Scientist: A phenylalanine on one of the target's strands sits in a greasy patch beneath two of our minibinder's helices. The protein is an aldehyde-activating protein from Emcibacteraceae.

The target sequence: MTNFTGSCMCGKASYHADTEALFTAHCHCQNCRKSSTTGHGSLILLPADALTVTGDLSRYSWTADSGHKITKHFCGTCGCLVYQENDALPEGRGIAVNLLDDPEVFAAQMVVYSSRALSWDQPATGIPAFPEMPPIPGA

The starting binder: MTVTEMIELIMKVMEENPDLDKETIAKKLKEEIEEEIKREGLSDAERKLFYRRLKFLVAMFFGGDDFFGDDDKKLQ

Here is the predicted structure of the unmutated complex.
């Protein structure tokens, strides 16, 4: 059982969970780079029923290549990404690791979209890495 | 079995079966993972967490579901 607590820059949005993570990842895809404002995003995937989010969040949705809707939730005041969800995986929530009160609870278990990494933000080594999403790593 | 070990097993099955379609690979993977669970003797709670993780990983690897949600248009 791990405690995940975090808050946005202005303090108006926060999350809390006491759970084991489903998995953790870095993602170098373009949308994750834009959401994180650097060369990759980092998420902890949690069971939706274990996550409590507090605050007045704004949201933005888009359609992934899979045809499923992805929604990111962010603080409407300070803009920090708080969590995201995928309508194909409604039992999961990906919390943004940069908001963690104790960021050292995060350790990535995989890298996705490693082929989209920028030269100045190279993918982590020593963990499984996939050029795109996992089903087609160099197939 | 850890999450990293699950990911490595998924990669191994995919690499060993490059000619099989994704549904056939997923079925084969499920069979191998179920054999590993029996071998490890997991508690009920451990099995529940394991299957929950497997459900999400299989959806990402074989269901075409991209939890991170990129689109291909911009990388052209």
């Amino acid at each position: 059982m791990t405690n995940f607590t975090g808050s946005c820059m202005c303090g108006k949005a926060s999350y809390h969970a006491d759970t084991e993570a489903l998995f953790t990842a870095h993602c170098h895809c373009q949308n994750c780079r834009k959401s994180s404002t650097t060369g990759h995003g980092s998420l902890i995937l949690l069971p939706a029923d274990a996550l409590t989010v507090t605050g007045d969040l704004s949201r933005y949705s888009w359609t992934a290549d899979s045809g499923h809707k992805i929604t990111k939730h962010f603080c409407g005041t300070c803009g920090c990404l708080v969590y995201q969800e995928n309508d194909a995986l409604p039992e999961g929530r990906g919390i943004a690791v940069n908001l963690l009160d104790d960021p050292e609870v995060f350790a990535a278990q995989m890298v996705v979209y490693s082929s989209r990494a920028l030269s100045w933000d190279q993918p982590a080594t020593g963990i499984p890495a996939f050029p795109e999403m996992p089903p087609i790593p160099g197939a | 079995m850890t999450v990293t070990e699950m990911i490595e097993l998924i990669m191994k099955v995919m690499e060993e079966n490059p000619d099989l379609d994704k549904e056939t690979i997923a079925k084969k993977l499920k069979e191998e993972i179920e054999e590993e669970i029996k071998r490890e003797g997991l508690s009920d709670a451990e099995r529940k967490l394991f299957y929950r993780r497997l459900k999400f990983l299989v959806a990402m690897f074989f269901g075409g579901d991209d939890f991170f949600g990129d689109d291909d248009k911009k990388l052209q």

Colleague: That residue is the target's Phe23. The binder's first and third helices cover its surroundings, and a loop after the third reaches farther across the target. All structures and outcomes here are computed predictions, with no binding measured.

Scientist: Do the binder edits methionine 11 to isoleucine and glycine 69 to glutamine strengthen binding?

Colleague: No, predicted binding matches the start, which remains our working design. On the first helix, Ile11 offers the target's Phe130 a greasy surface, as methionine did. In the loop, position 69 loses its backbone hydrogen bond to the target's Asn31, and the binder shifts.

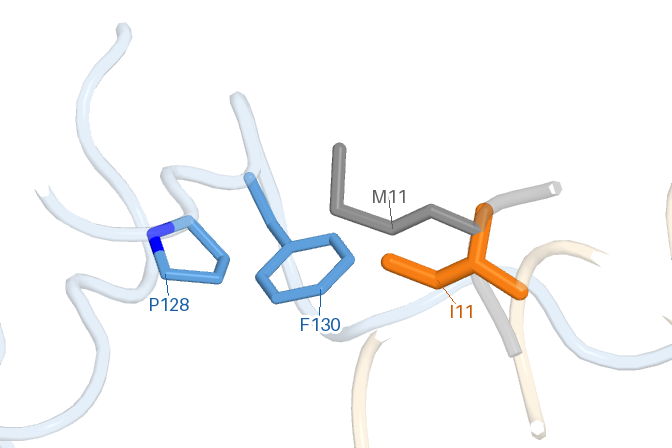
Methionine 11 to isoleucine near the target's Pro128 and Phe130, with the old side chain gray, the new one orange and target residues blue. The close-ups each come from a single predicted structure, whose polar contacts are dashed; the text follows the consensus of the predictions, so the two can differ.

Scientist: Any benefit from arginine 53 to glutamine with aspartate 65 to asparagine?

Colleague: No predicted benefit, no harm. On the third helix, Gln53 preserves arginine's hydrogen bond to the backbone of the target's Ala21 and its contact with Leu22, so the charge seems dispensable. The loop's Asn65 gives up a hydrogen bond to the target's His68.

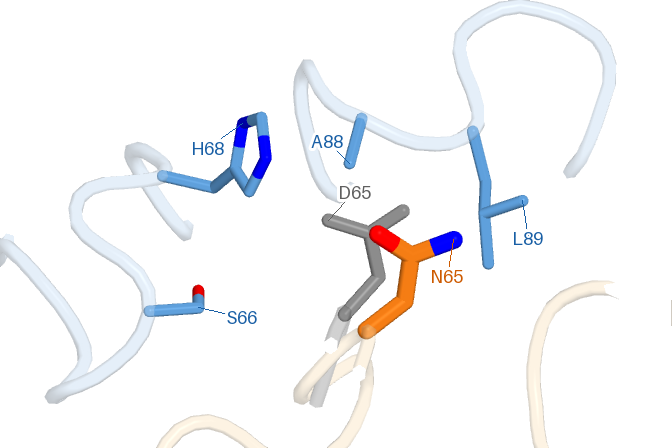
Aspartate 65 to asparagine near the target's Ser66, His68, Ala88 and Leu89.

Scientist: Imagine a mutant differing only by methionine 11 to glutamine and glycine 64 to serine. How would its affinity compare?

Colleague: Predicted affinity is comparable. The pose shifts, and Gln11 still lies against the target's Phe130 while its amide hydrogen-bonds to the Ala129 backbone. Ser64, in the loop, finds no lasting partner.

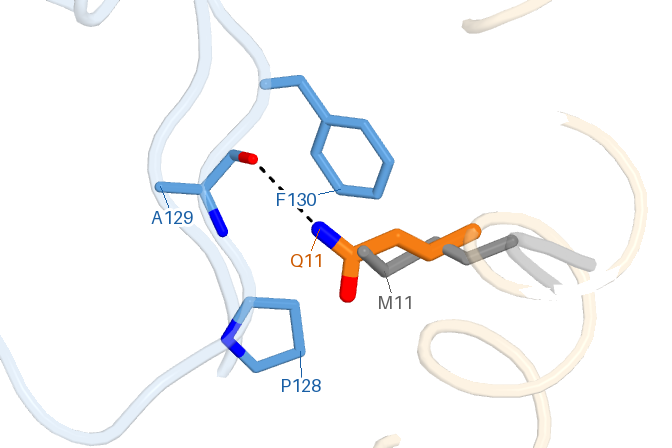
Methionine 11 to glutamine near the target's Pro128, Ala129 and Phe130.

Scientist: Do arginine 53 to tyrosine, phenylalanine 61 to methionine and aspartate 70 to arginine impair binding?

Colleague: Yes, predicted binding is impaired, and the mutant has no reliable placement. The binder's Asp70 had a salt bridge with the target's Arg116, which another arginine could repel. But Arg53's hydrogen bond and Phe61's contacts with the target's Phe130 and Pro134 are also at stake, so blame is unclear.

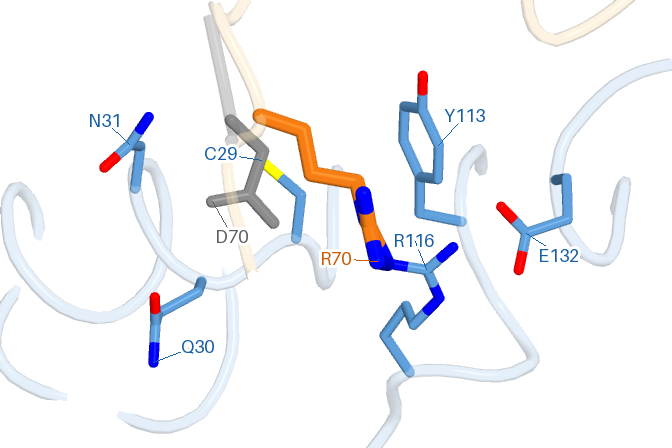
Aspartate 70 to arginine near the target's Asn31, Tyr113 and Arg116.

Scientist: If the working design acquires phenylalanine 62 to valine and phenylalanine 67 to glutamine, which way does binding move?

Colleague: Probably nowhere, according to the prediction. Both are loop positions. Phe62 only grazed the target, but Phe67 nestled among its Leu43, Leu45 and Leu89, and glutamine gives up most of that contact. Perhaps the loop contributes less than its snug fit suggests.

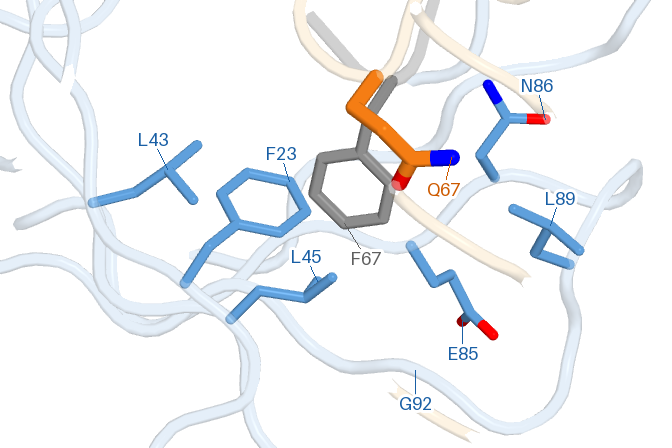
Phenylalanine 67 to glutamine near the target's Leu43, Leu45, Asn86 and Leu89.

Scientist: Gain, loss or no change from arginine 53 to glutamine with aspartate 70 to glycine?

Colleague: No predicted change. Gln53 again holds the backbone of the target's Ala21. Gly70 forfeits the salt bridge to the target's Arg116 and makes a backbone hydrogen bond with Asn31, so that bridge looks replaceable.

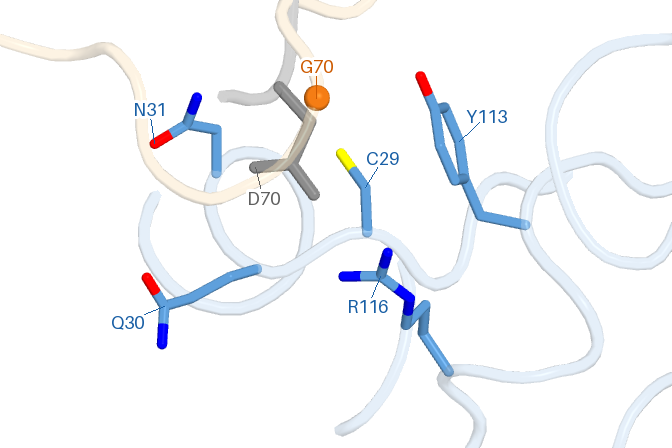
Aspartate 70 to glycine near the target's Asn31, Tyr113 and Arg116.

Scientist: Do phenylalanine 61 to leucine and aspartate 70 to proline bring stronger binding?

Colleague: No, computed binding stays level. At the end of the third helix, Leu61 keeps contact with the target's Pro134 but lets go of Phe130. Pro70 rests against the target's Cys29 and Tyr113, again without the salt bridge.

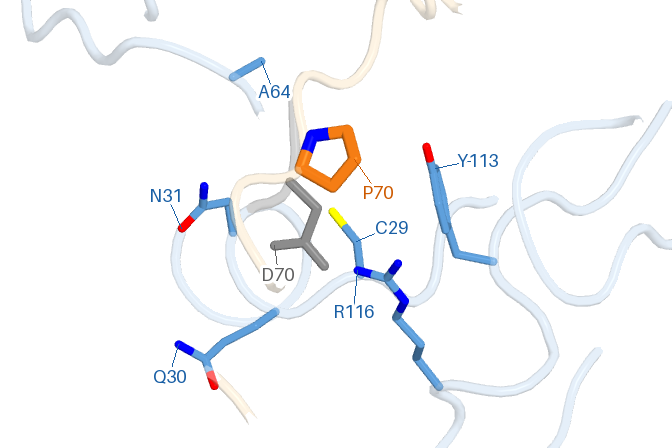
Aspartate 70 to proline near the target's Cys29, Tyr113 and Arg116.

Scientist: Is there any benefit from arginine 53 to tyrosine with glycine 69 to tyrosine?

Colleague: None; the pair is a predicted liability, with no trustworthy pose. Arg53 and Gly69 both made hydrogen bonds, to the target's Ala21 and Asn31 respectively. A rigid ring may fit poorly in either place, though Tyr53 has now appeared in two weaker mutants.

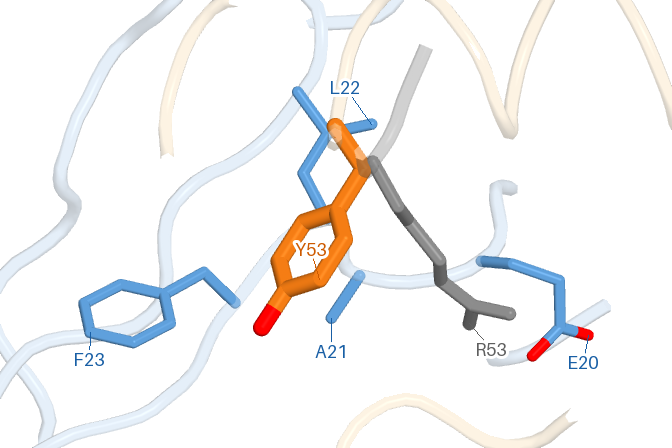
Arginine 53 to tyrosine near the target's Glu20, Ala21, Leu22 and Phe23.

Scientist: Suppose the only edits are leucine 57 to asparagine and phenylalanine 61 to lysine. How does affinity compare?

Colleague: Predicted affinity is lower, and the docking is uncertain. The binder's Leu57 covered the target's Phe23, while Phe61 met its Phe130 and Pro134. Burying an amide and a charge against those oily surfaces probably costs hydration with little in return, though the two effects cannot be separated.

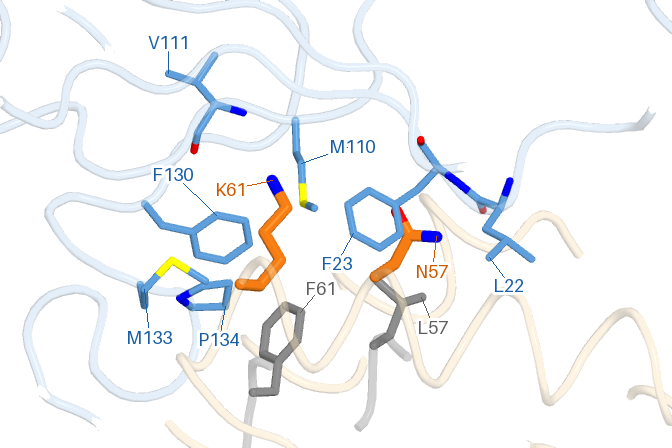
Leucine 57 to asparagine and phenylalanine 61 to lysine, laid onto the earlier pose near the target's Phe23, Phe130 and Pro134.

Scientist: Do glutamate 8 to lysine and arginine 53 to tyrosine hurt binding?

Colleague: Yes, predicted binding suffers, again without a dependable pose. Glu8, on the first helix, merely brushed the target's Pro128. Suspicion therefore falls on Tyr53, although it never appears alone. Its ring may be unable to reach the target's Ala21 backbone as flexible arginine and glutamine do.

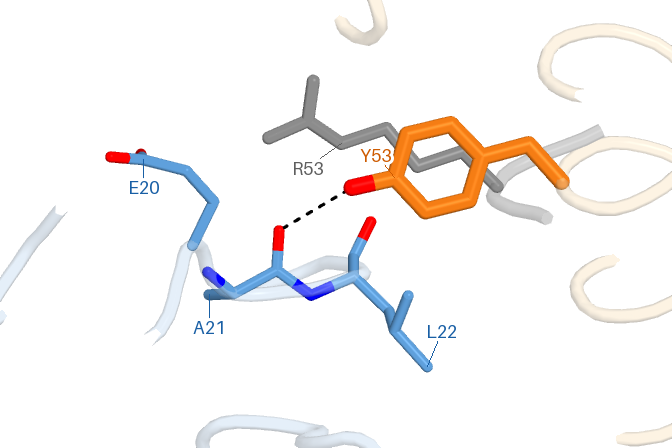
Arginine 53 to tyrosine near the target's Glu20, Ala21 and Leu22.

Scientist: Where would binding move with methionine 11 to glutamine and arginine 53 to glutamine?

Colleague: Upward, the prediction says, and this becomes the working design. Gln11 stays against the target's Phe130, and Gln53 keeps its Ala21 bond. The binder's Ile7, Phe56 and Ala59 pick up the target's Gln109, Phe23 and Leu89, respectively, suggesting better seating. Each glutamine appeared earlier in mutants that made no difference, so neither earns sole credit.

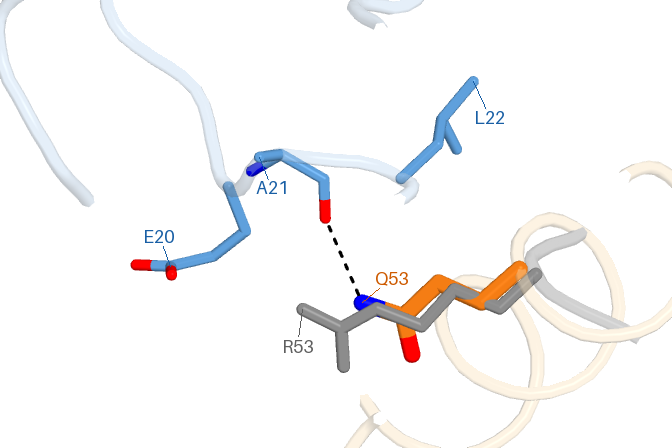
Arginine 53 to glutamine beside the target's Glu20, Ala21 and Leu22.

Scientist: Gain, loss or no change from methionine 60 to arginine, aspartate 65 to phenylalanine and phenylalanine 68 to tryptophan?

Colleague: A large predicted loss, with no credible pose. Met60, on the third helix, lay among the target's Phe23, Met110 and Met133, an inhospitable place for a charge. That is a plausible cause, but Phe65 also cannot repeat aspartate's bond to the target's His68, and Trp68 may crowd the space by its Cys32 and Leu43.

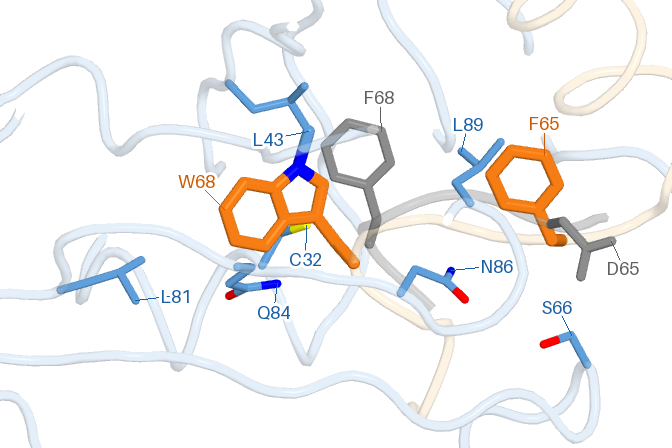
Aspartate 65 to phenylalanine and phenylalanine 68 to tryptophan near the target's Cys32, Leu43, Asn86 and Leu89.

Scientist: Do phenylalanine 68 to isoleucine and aspartate 70 to tyrosine strengthen binding?

Colleague: No, predicted binding matches the working design. The pose shifts and neither new residue keeps hold of the target, so contacts with its Leu43 and Val112 go, along with the Arg116 salt bridge. Again, this stretch of loop seems to matter little.

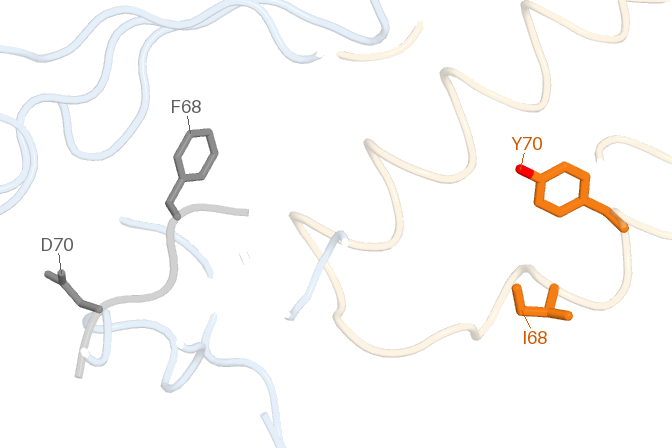
Phenylalanine 68 to isoleucine and aspartate 70 to tyrosine, with the old binder laid onto the new pose and no target residue close enough to draw.

Scientist: Any benefit from phenylalanine 56 to histidine with methionine 60 to phenylalanine?

Colleague: Yes, a predicted benefit, and both edits enter the working design. In a shifted pose, Phe60 keeps the target's Phe23, Met110 and Met133 and also reaches Leu89 and Val112, plausibly filling that hydrophobic hollow better. A helical turn away, the smaller His56 retains the target's Leu22, Phe23, Leu45 and Leu89 while releasing Glu91 and Gly92. The credit belongs to the pair.

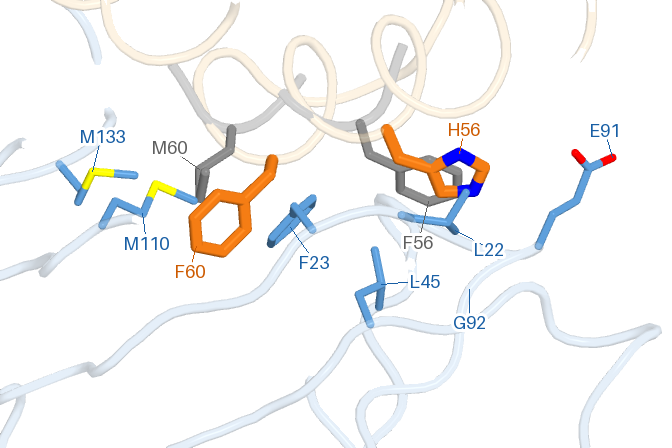
Phenylalanine 56 to histidine and methionine 60 to phenylalanine near the target's Leu22, Phe23, Leu45, Met110 and Met133.

Scientist: Picture that design with just phenylalanine 61 to leucine and aspartate 72 to glutamate. How does affinity compare?

Colleague: It is expected to be roughly unchanged. Leu61 keeps the target's Phe130 but drops Met110 and Met133, so a smaller hydrophobe seems sufficient. The binder's loop position 72 has no persistent contact with either side chain.

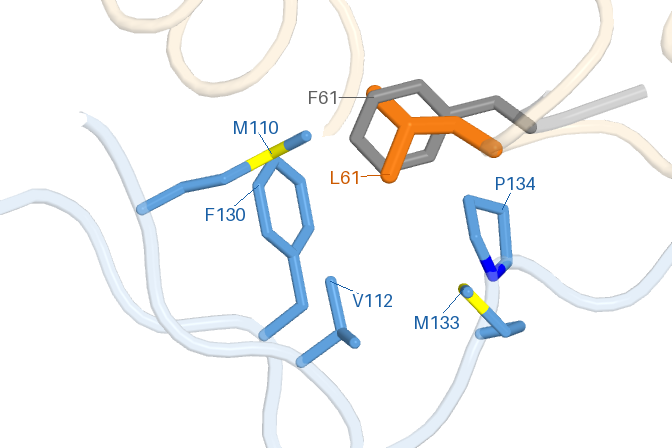
Phenylalanine 61 to leucine near the target's Met110, Phe130, Met133 and Pro134.

Scientist: Do arginine 47 to lysine and phenylalanine 62 to valine impair binding?

Colleague: Yes, predicted binding falls sharply, and the pose shifts. The contacts don't explain it. Position 47, on the third helix, stays clear of the target, and position 62 only skims the target's Ile136 before and after. Val62 was also tolerated in an earlier background.

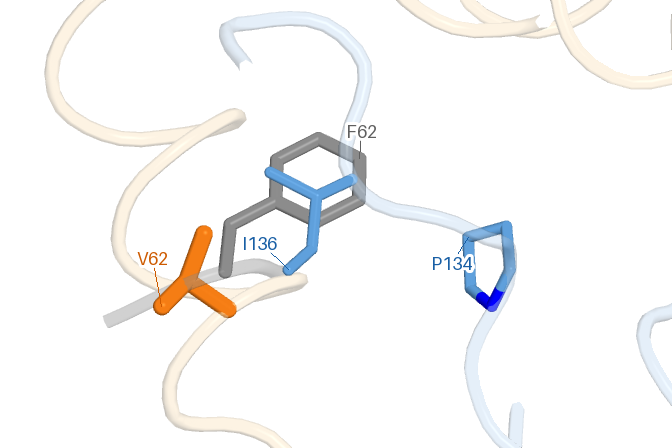
Phenylalanine 62 to valine near the target's Pro134 and Ile136.

Scientist: Which direction would aspartate 19 to leucine and phenylalanine 61 to tyrosine take binding?

Colleague: Downward, by the prediction. Position 19, in the loop after the first helix, engages no target residue either way. Tyr61 keeps the target's Phe130 and Met133 and exchanges Met110 for Pro134. Its hydroxyl may be unwelcome among these nonpolar groups, but Leu19 could also affect the binder's fold.

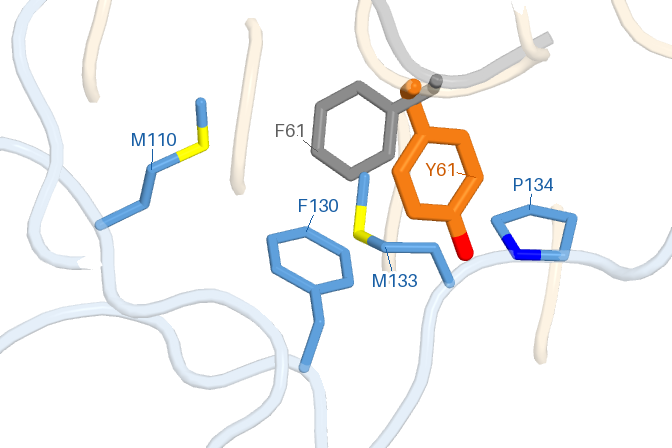
Phenylalanine 61 to tyrosine near the target's Met110, Phe130, Met133 and Pro134.

Scientist: Gain, loss or no change from phenylalanine 50 to methionine, leucine 54 to methionine and phenylalanine 61 to leucine?

Colleague: A predicted gain, so all three are carried forward. Leu61 sits against the target's Phe130 and Pro134. The binder's Phe62 and Phe67 now meet the target's Pro137, and its Leu20 forms a backbone hydrogen bond with the target's Gly138. Neither methionine contacts the target steadily, yet earlier Leu61 mutants gained nothing, so they may help by adjusting how the third helix sits in the binder.

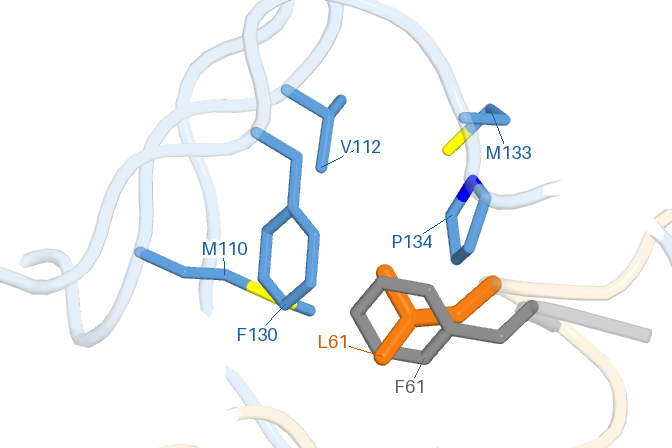
Phenylalanine 61 to leucine near the target's Met110, Val112, Phe130 and Pro134.

Scientist: Which design comes out best overall?

Colleague: That one, with far stronger predicted binding than the start and a confidently modelled interface. It carries Gln11, Met50, Gln53, Met54, His56, Phe60 and Leu61.

Its sequence: MTVTEMIELIQKVMEENPDLDKETIAKKLKEEIEEEIKREGLSDAERKLMYRQMKHLVAFLFGGDDFFGDDDKKLQ

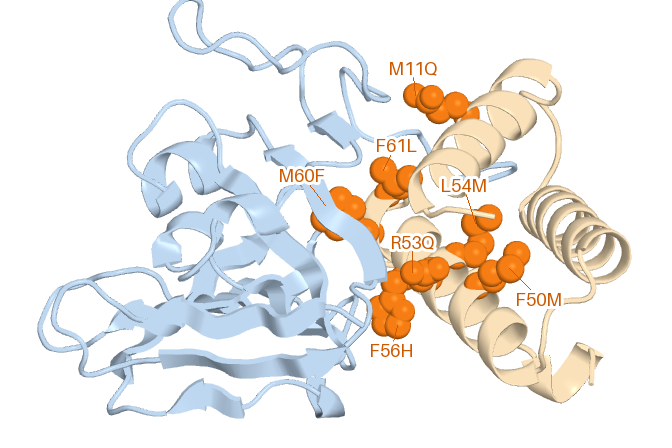
The final complex, with the target pale blue, the binder pale orange and side chains that differ from the start as orange spheres.

Scientist: So what does this target want from a binder?

Colleague: The predictions favor a largely hydrophobic third helix over the target's Phe23. That means a compact ring such as histidine at binder position 56, leucine at 57, phenylalanine at 60 reaching toward the target's Met110 and Val112, and a nonpolar residue such as leucine at 61 against its Phe130 and Pro134. At the edge, they favor a flexible hydrogen-bond donor at 53 for the target's Ala21 backbone, while the binder's unedited Arg52 pairs with the target's Asp49.

On the first helix, Ile7 and Gln11 cover the target's Phe130, with the glutamine also bonding to its Ala129 backbone. The binder's Met14, Ile25, Phe62 and Phe67 gather around the target's Pro137, whereas most of the loop's original contacts appear expendable.

With the caveat that these edits came in combinations, the predictions argue against tyrosine at 53, a charge at 60, and polar or charged groups at 57 and 61.